Nanobody design against an SseB N-terminal domain protein

The target is an SseB protein N-terminal domain-containing protein from Bacillaceae, and the sequence used may be a single domain of it. Its binding site combines helices from both ends of the chain with nearby strands and loops.

Target sequence: MKYTFNLLEKSLIEAMKDNKKIAQFYKTLMNSNLWLVVSSEHGASDILIAEHYVQTMKSAAYRYLPVFSSKYPIEQMLKDEKTVCVSFKDMLPVLNEEIAILLNPDTPLSKLFIPEEIRMLKEDQNYFKQ

Starting nanobody (VHH): QVQLVESGGGSAQPGGSLRLSCAVSGSLSDLYFMGWFRQAPGKQRELVARISSSGSSTNYADSVKGRFTISRDNGWNTVYLQSNSLKPEDSAVYYCNVYELLGGSPRDREYWGQGTQVTVSS

Backbone model:
């Protein structure tokens, strides 16, 4: 039995194989829903997305929001964690200029979106044309 | 595999200039950003300037706009930060950074140099 990749995951895999397909991945992403982990208590670093406070994490260079392309696996120890499903397009307006997004942390389908990349998507621009 | 080597750091007087360079070796995809971050003791590492691999897009921290200029050579293997009108607040370790949009593993998408110290006298 193999895990069946959804449309977003397939488009990411295709773009990883052929970087010219990144535009197709972005188009799919803009029409995709992602899962977020809801905070049970409002922490100082939590942000408000779709009427839920969600946790962020910090690295040396970025504060980032972890997001997931499929429903987060709820194992015995994680079954009490609440998740919310939010369209990627609806997330963009509430992110400030300093937040990154980390898709599928610690998996082969992981992708960091740096703030400049998020801005490019918000503005529907291509920072790689000459 | 991808290696970043910074040079050009050092001491300056207020109002002075330094030119930082970062030589990039190894294999990169077509879609990446190059840039500079800096970190002062006890502070978060912050973006200073970033340029897209095509050169068509630049981004600067507000604190350096008009004073610092990011550029790259014709061969795209070196990125520069021309740092003019230096202030004591610019004192920090400056790190070269490369970020590939769709690199290999997650650890291979973001690359950092070892850093170069910039010290501006107060």
């Amino acid at each position: 039995m193999k895990y069946t990749f959804n449309l977003l995951e397939k488009s990411l895999i295709e773009a990883m194989k052929d970087n010219k397909k990144i535009a197709q991945f972005y188009k799919t992403l803009m029409n995709s829903n992602l899962w977020l982990v809801v905070s049970s208590e409002h922490g100082a670093s939590d942000i408000l997305i779709a009427e839920h406070y969600v946790q962020t994490m910090k690295s040396a260079a970025y504060r980032y929001l972890p997001v997931f392309s499929s429903k987060y696996p709820i194992e015995q120890m994680l079954k009490d964690e609440k998740t919310v499903c939010v369209s990627f397009k609806d997330m963009l307006p509430v992110l400030n200029e300093e937040i990154a997004i980390l898709l599928n942390p610690d998996t082969p389908l992981s992708k960091l979106f740096i703030p400049e990349e998020i801005r490019m998507l918000k503005e529907d621009q291509n920072y790689f044309k000459q | 595999q991808v290696q970043l080597v910074e040079s050009g750091g050092g001491s300056a007087q207020p109002g002075g200039s330094l030119r930082l360079s970062c030589a990039v070796s190894g294999s990169l995809s077509d879609l990446y950003f190059m840039g500079w971050f800096r970190q002062a003791p006890g502070k978060q590492r912050e973006l200073v300037a970033r340029i897209s691999s095509s050169g068509s897009s630049t981004n600067y921290a507000d604190s350096v706009k008009g004073r610092f200029t990011i550029s790259r050579d014709n061969g795209w293997n070196t990125v520069y930060l021309q740092s003019n009108s230096l202030k004591p607040e610019d004192s920090a370790v400056y790190y070269c950074n490369v970020y590939e949009l769709l690199g290999g593993s997650p650890r291979d998408r973001e690359y950092w140099g070892q850093g170069t110290q910039v010290t501006v006298s107060s």

Numbering runs sequentially along each chain and follows no antibody scheme. All complexes here are computed models, and the binding outcomes drawn from them are predicted, not measured.

At the start, binder L31 in CDR1 rests against target I22 and F128, while CDR2 meets target E116 and Y127. In CDR3, Y99 lies on target L112 and I114, and L101 and L102 both reach target I22. The framework contacts target A61 and Y62. Each candidate is built on the parent, the best design so far.

Candidate 1 carries L102I and G104K in CDR3, and its predicted affinity is higher than that of the starting design. Binder L102 contacts target A15, N19, I22 and K111. I102 gives up N19 and adds M16, F25 and Y26, so its branched shape plausibly suits this largely nonpolar helical surface. K104 only grazes target M16, where glycine has no steady contact. The pose shifts too, and neither replacement is tested alone. Both enter the parent.

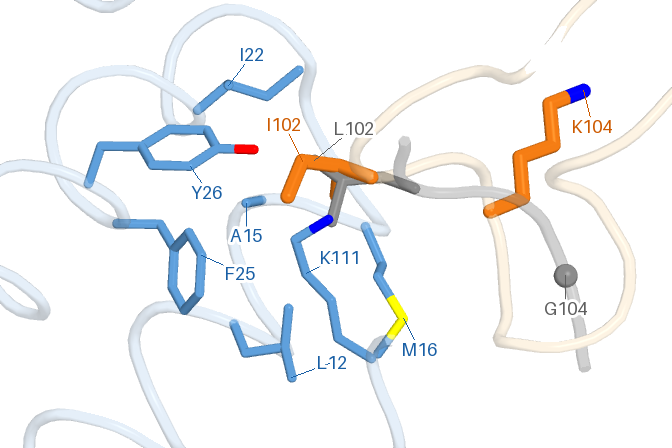
L102I and G104K near target A15, M16, I22 and F25, with old side chains gray, new ones orange and target residues blue. In every panel, a dashed line is a polar contact in that particular model; the text goes by what most predictions agree on, which may be fewer bonds.

Candidate 2 pairs L31F in CDR1 with R109N in CDR3 and gives a predicted gain. Binder L31 sits against target I22, Y26, Y127 and F128, and F31 trades Y26 for A23 and Q130. The larger ring may better bridge the target's I22 helix and its aromatic C-terminal loop. N109 loses the arginine's hydrogen bond to the target S110 backbone and its contact with K111. The contacts point toward F31 without proving it responsible, and both replacements are carried forward.

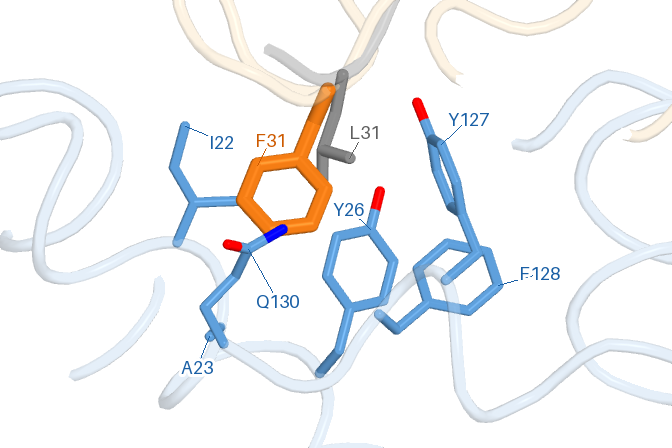
L31F among target I22, A23, Y26, Y127, F128 and Q130.

Candidate 3, with D30E and F31G in CDR1, is far less likely to bind, by the model. E30 forms a salt bridge with target K20, but the backbone hydrogen bond from position 30 to target Y127 disappears. Glycine retains none of the ring's packing, and an ion pair probably cannot repay that loss. The parent stands.

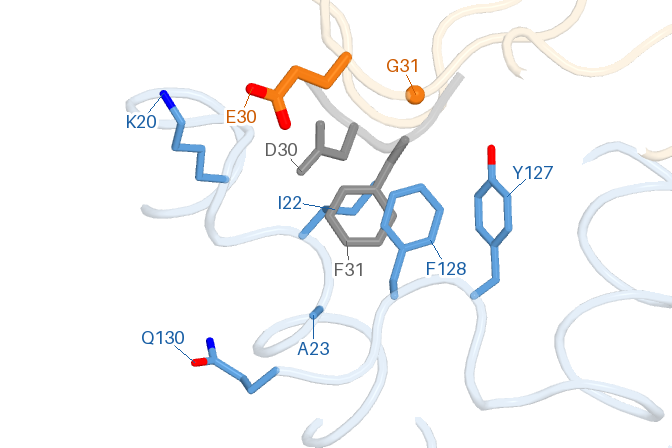
F31G and D30E with target K20, I22, Y127 and F128.

Candidate 4 combines F31N with L101Q in CDR3, for a large predicted loss. N31 merely brushes target N19 and I22. In the parent, L101 lies against target Y26 and E117. Q101 instead contacts I22 and hydrogen-bonds to Y26, keeping its backbone bond to K111 as the pose shifts. A small amide is likely a poor substitute for the ring at 31, and neither replacement is kept.

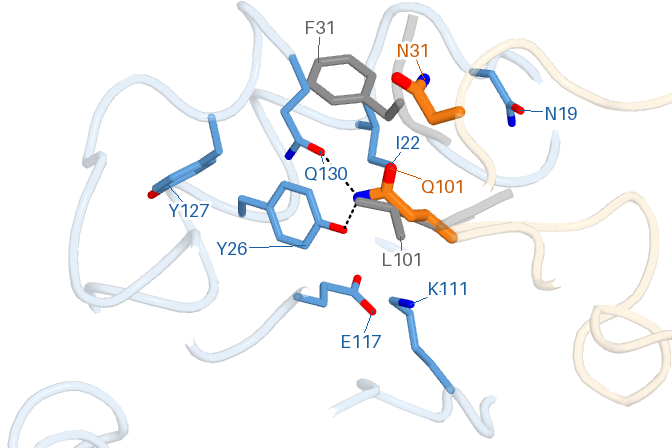
L101Q and F31N with target N19, I22, Y26 and K111.

Candidate 5 makes E100D and L101Q in CDR3, and predicted affinity is much lower. Neither acid at binder position 100 holds a steady contact. Q101 leaves target E117, hydrogen-bonds to Y26 and lies against Y26, Y127 and F128, while binder D30 loses its bond to target Y127. These contacts do not clearly explain so large a drop. The parent is unchanged.

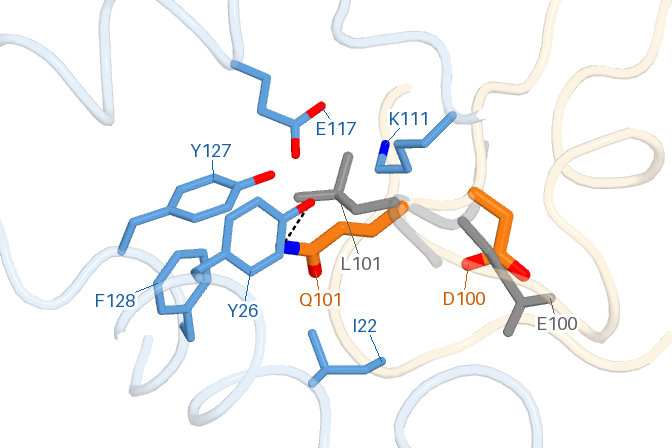
L101Q and E100D with target Y26, E117, Y127 and F128.

Candidate 6 joins F31N to S57K in CDR2 and is much less likely to bind than the parent, by the model. N31 only skims target I22, and K57 loses the serine's contact with target M120. The backbone bonds from binder D30 and Y32 to target Y127 also go, suggesting that the ring helps seat CDR1. The pair is dropped.

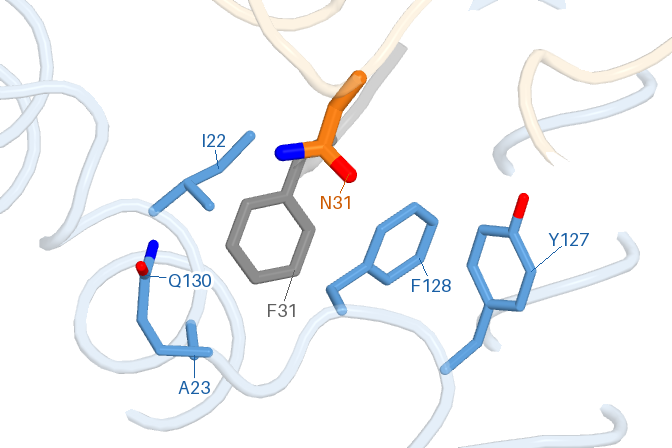
F31N beside target I22, A23, Y127, F128 and Q130.

Candidate 7 introduces S56Q in CDR2 and L101F, with a large predicted loss. Q56 gives up the serine's hydrogen bond to target D124. F101 keeps the leucine's contacts and adds target M120, Y127 and F128, while binder D30 loses its bond to Y127. The extra packing may come at the expense of polar contacts nearby. The parent stays.

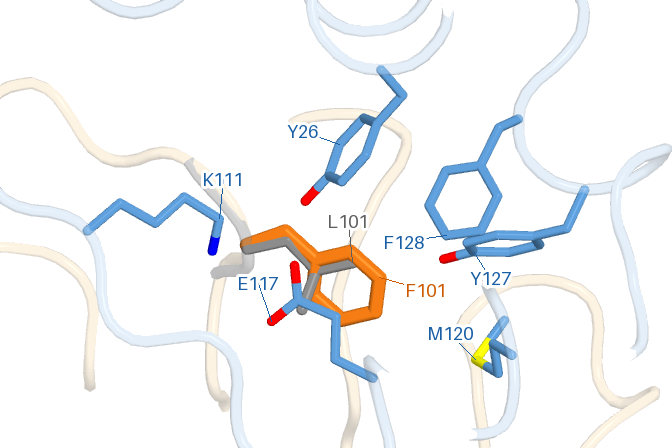
L101F with target Y26, E117, M120, Y127 and F128.

Candidate 8 has L101F and I102N, and its predicted affinity falls far below the parent's. The model finds no reliable placement, so new contacts cannot be read. Binder I102 normally covers target A15, M16, I22, F25 and K111, a mostly hydrophobic patch that would presumably suit asparagine poorly. Neither replacement goes forward.

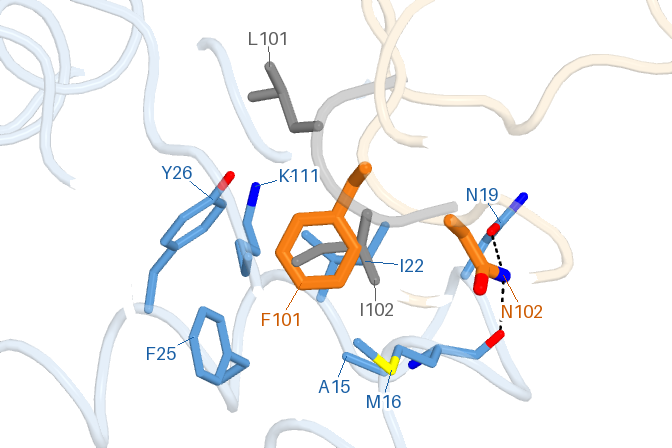
L101F and I102N with target A15, M16, I22, F25 and Y26.

Candidate 9, S54Y with T58V in CDR2, brings a large predicted loss. In the parent, S54 touches target Y127 and the T58 backbone hydrogen-bonds to target R119. Tyrosine may be too bulky at 54, but the new complex is too uncertain to show a cause. The candidate is set aside.

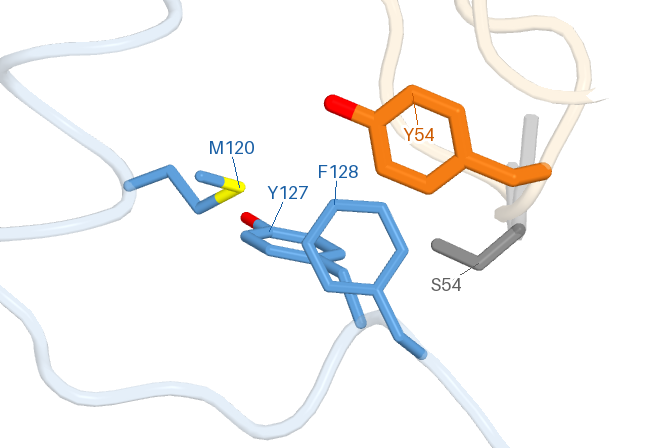
S54Y near target M120, Y127 and F128.

Candidate 10 places G103F and K104R in CDR3, and the model makes it far less likely to bind. Both original residues only graze target M16, and no dependable pose emerges, so contacts offer little explanation. The loop may need glycine's flexibility at 103. The parent is retained.

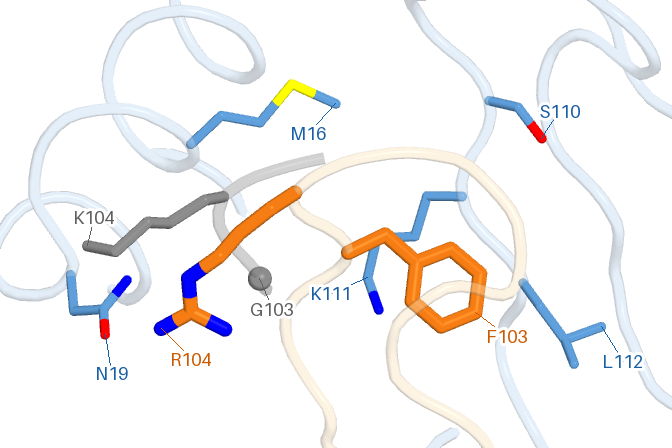
G103F and K104R near target M16, N19 and K111.

Candidate 11 takes S29V in CDR1 and N59I in CDR2, and predicted affinity is much lower. V29 touches target N19 as serine does. I59 stays against target E116 but cannot donate the asparagine's hydrogen bond, which may leave that carboxylate poorly satisfied. Binder F31 also slips off target A23 and Y127. Both replacements are discarded.

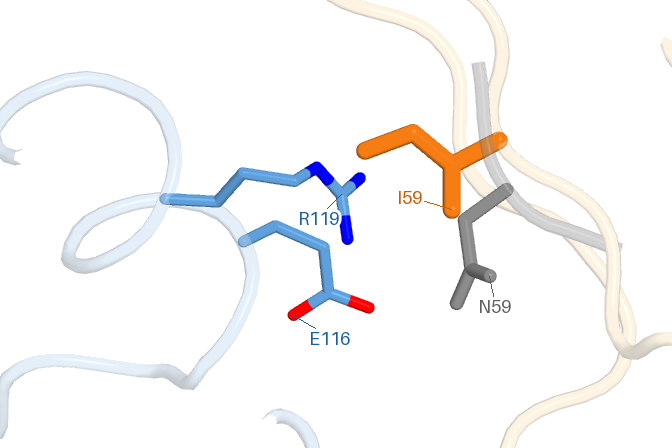
N59I beside target E116 and R119.

Candidate 12 couples S54T with I102Y, and the result is a large predicted loss. The parent's S54 meets target Y127 and its I102 fits against the patch around target A15 and F25, but the candidate cannot be placed with confidence. A long, polar-tipped ring may not fit where isoleucine does. The parent holds.

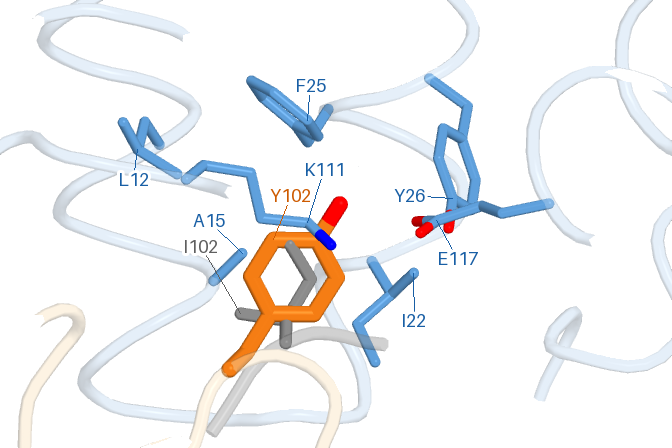
I102Y with target L12, A15, I22, F25 and Y26.

Candidate 13 combines F31N, E100D and L101Q and is far less likely to bind, by the model. N31 scarcely reaches target I22, D100 stays off the interface, and Q101 exchanges the leucine's packing for contact with target I22 and a hydrogen bond to Y26. The pose moves and CDR1 loses its backbone bonds to target Y127, again consistent with a need for the ring. Nothing is carried forward.

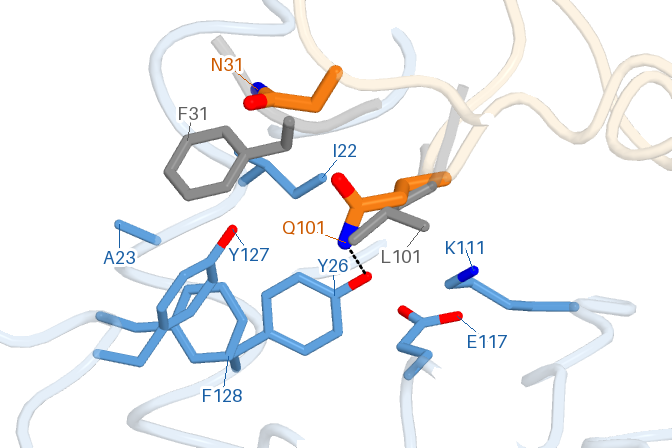
L101Q and F31N with target I22, Y26, Y127 and F128.

Candidate 14 carries F31N, L101Q and, further along CDR3, D108N, with much lower predicted affinity. N31 has no steady contact, nor does position 108 before or after. Q101 lies on target Y26 and F128 in a shifted pose. New framework contacts with target S59, A60 and A61 apparently fail to offset the loosened CDR1, and the parent remains.

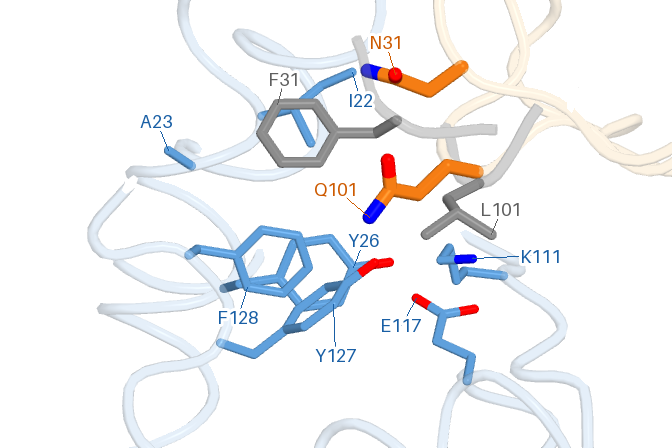
L101Q and F31N with target A23, Y26, K111 and F128.

Candidate 15 makes S29N and F31I in CDR1, for a large predicted loss. N29 preserves the contact with target N19. I31 keeps target Y127 but loses I22, A23, F128 and Q130, which suggests that position 31 needs reach and a flat face as well as hydrophobicity. The pair is not adopted.

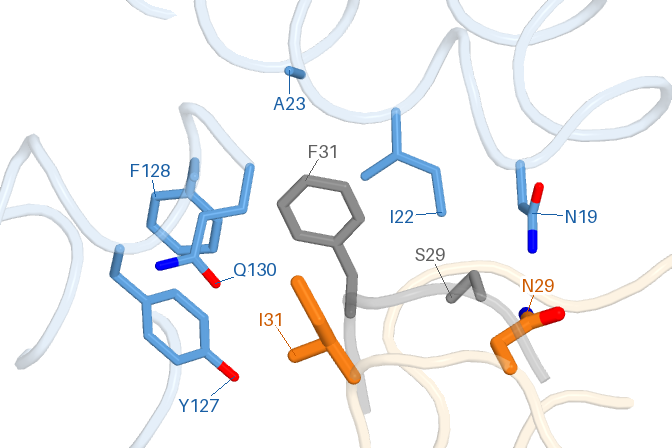
F31I and S29N with target N19, I22, Y127 and F128.

Candidate 16 brings together S57K, L101Q and, in CDR3, R107G, and it is more likely to bind than the parent, by the model. Binder R107 has no steady contact, whereas the G107 backbone hydrogen-bonds to target P108 and S110. K57 exchanges contact with target M120 for a hydrogen bond to the Y127 backbone. Q101 leaves target E117, lies against I22, Y26 and F128, hydrogen-bonds to N126 and keeps its backbone bond to K111. The pose shifts, bringing binder D30 and F31 onto target N19.

S57K and L101Q both appear in earlier predicted losses, so their effect seems to depend on their company. Glycine may let CDR3 settle into a pose that accommodates them, although R107G is never tested alone. All three enter the parent.

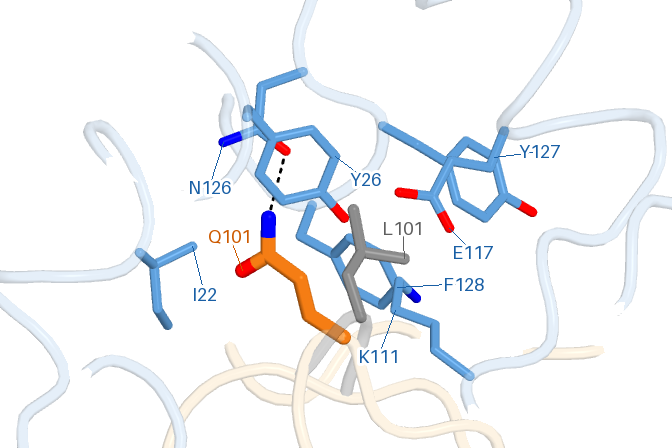
L101Q among target I22, Y26, K111, N126 and F128.

Candidate 17 applies F31Y and F33G in CDR1, and predicted affinity is far lower than the new parent's. F31 contacts target N19, I22 and F128, while Y31 contacts I22 and K129. F33 rests on target Y127 and F128, but glycine only brushes F128. Uncovering these aromatic residues is a likely cause, and either replacement could contribute. The parent is kept.

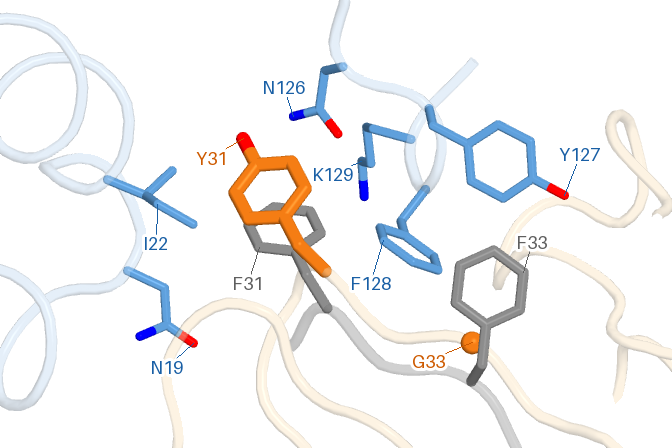
F31Y and F33G with target N19, I22, Y127, F128 and K129.

The best design overall is candidate 16, which carries L31F, S57K, L101Q, I102 from L102I, G104K, R107G and R109N. Its predicted affinity is far higher than that of the start, and its interface is modeled with confidence.

Final nanobody: QVQLVESGGGSAQPGGSLRLSCAVSGSLSDFYFMGWFRQAPGKQRELVARISSSGSKTNYADSVKGRFTISRDNGWNTVYLQSNSLKPEDSAVYYCNVYEQIGKSPGDNEYWGQGTQVTVSS

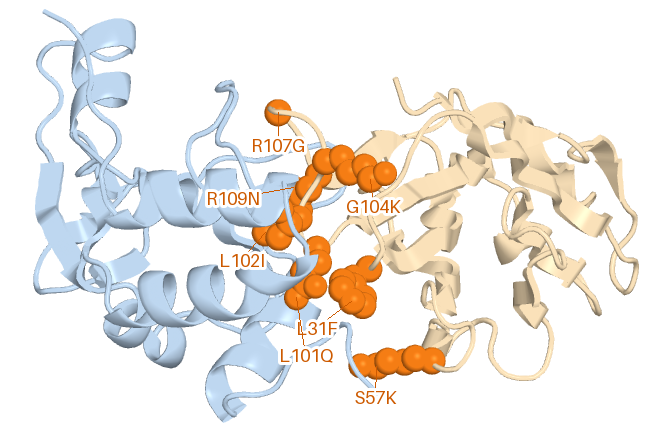
The whole final complex, with the target pale blue, the binder pale orange and side chains that differ from the start as orange spheres.

Against this target, the predictions favor well-fitted hydrophobic anchors: phenylalanine at binder 31 against target I22 and F128, phenylalanine at 33 against Y127 and F128, and isoleucine at 102 on the helical patch around A15, M16 and F25. Binder Y99, never varied, covers target L112 and I114 and hydrogen-bonds to E117, while the framework rests on target A60 and A61. Glutamine at 101 and lysine at 57 are favored together with glycine at 107, in a pose where CDR3 hydrogen-bonds along target P108, S110 and L112.

The predictions disfavor candidates with a small, polar or aliphatic residue at 31, asparagine or tyrosine at 102, glycine at 33, added bulk at 54, phenylalanine at 101 or 103, or isoleucine at 59. Every one of these is tested alongside another replacement, so the best-supported advice is the most repeated: keep the phenyl ring at 31 and the isoleucine at 102, and judge polar replacements within the whole modeled pose.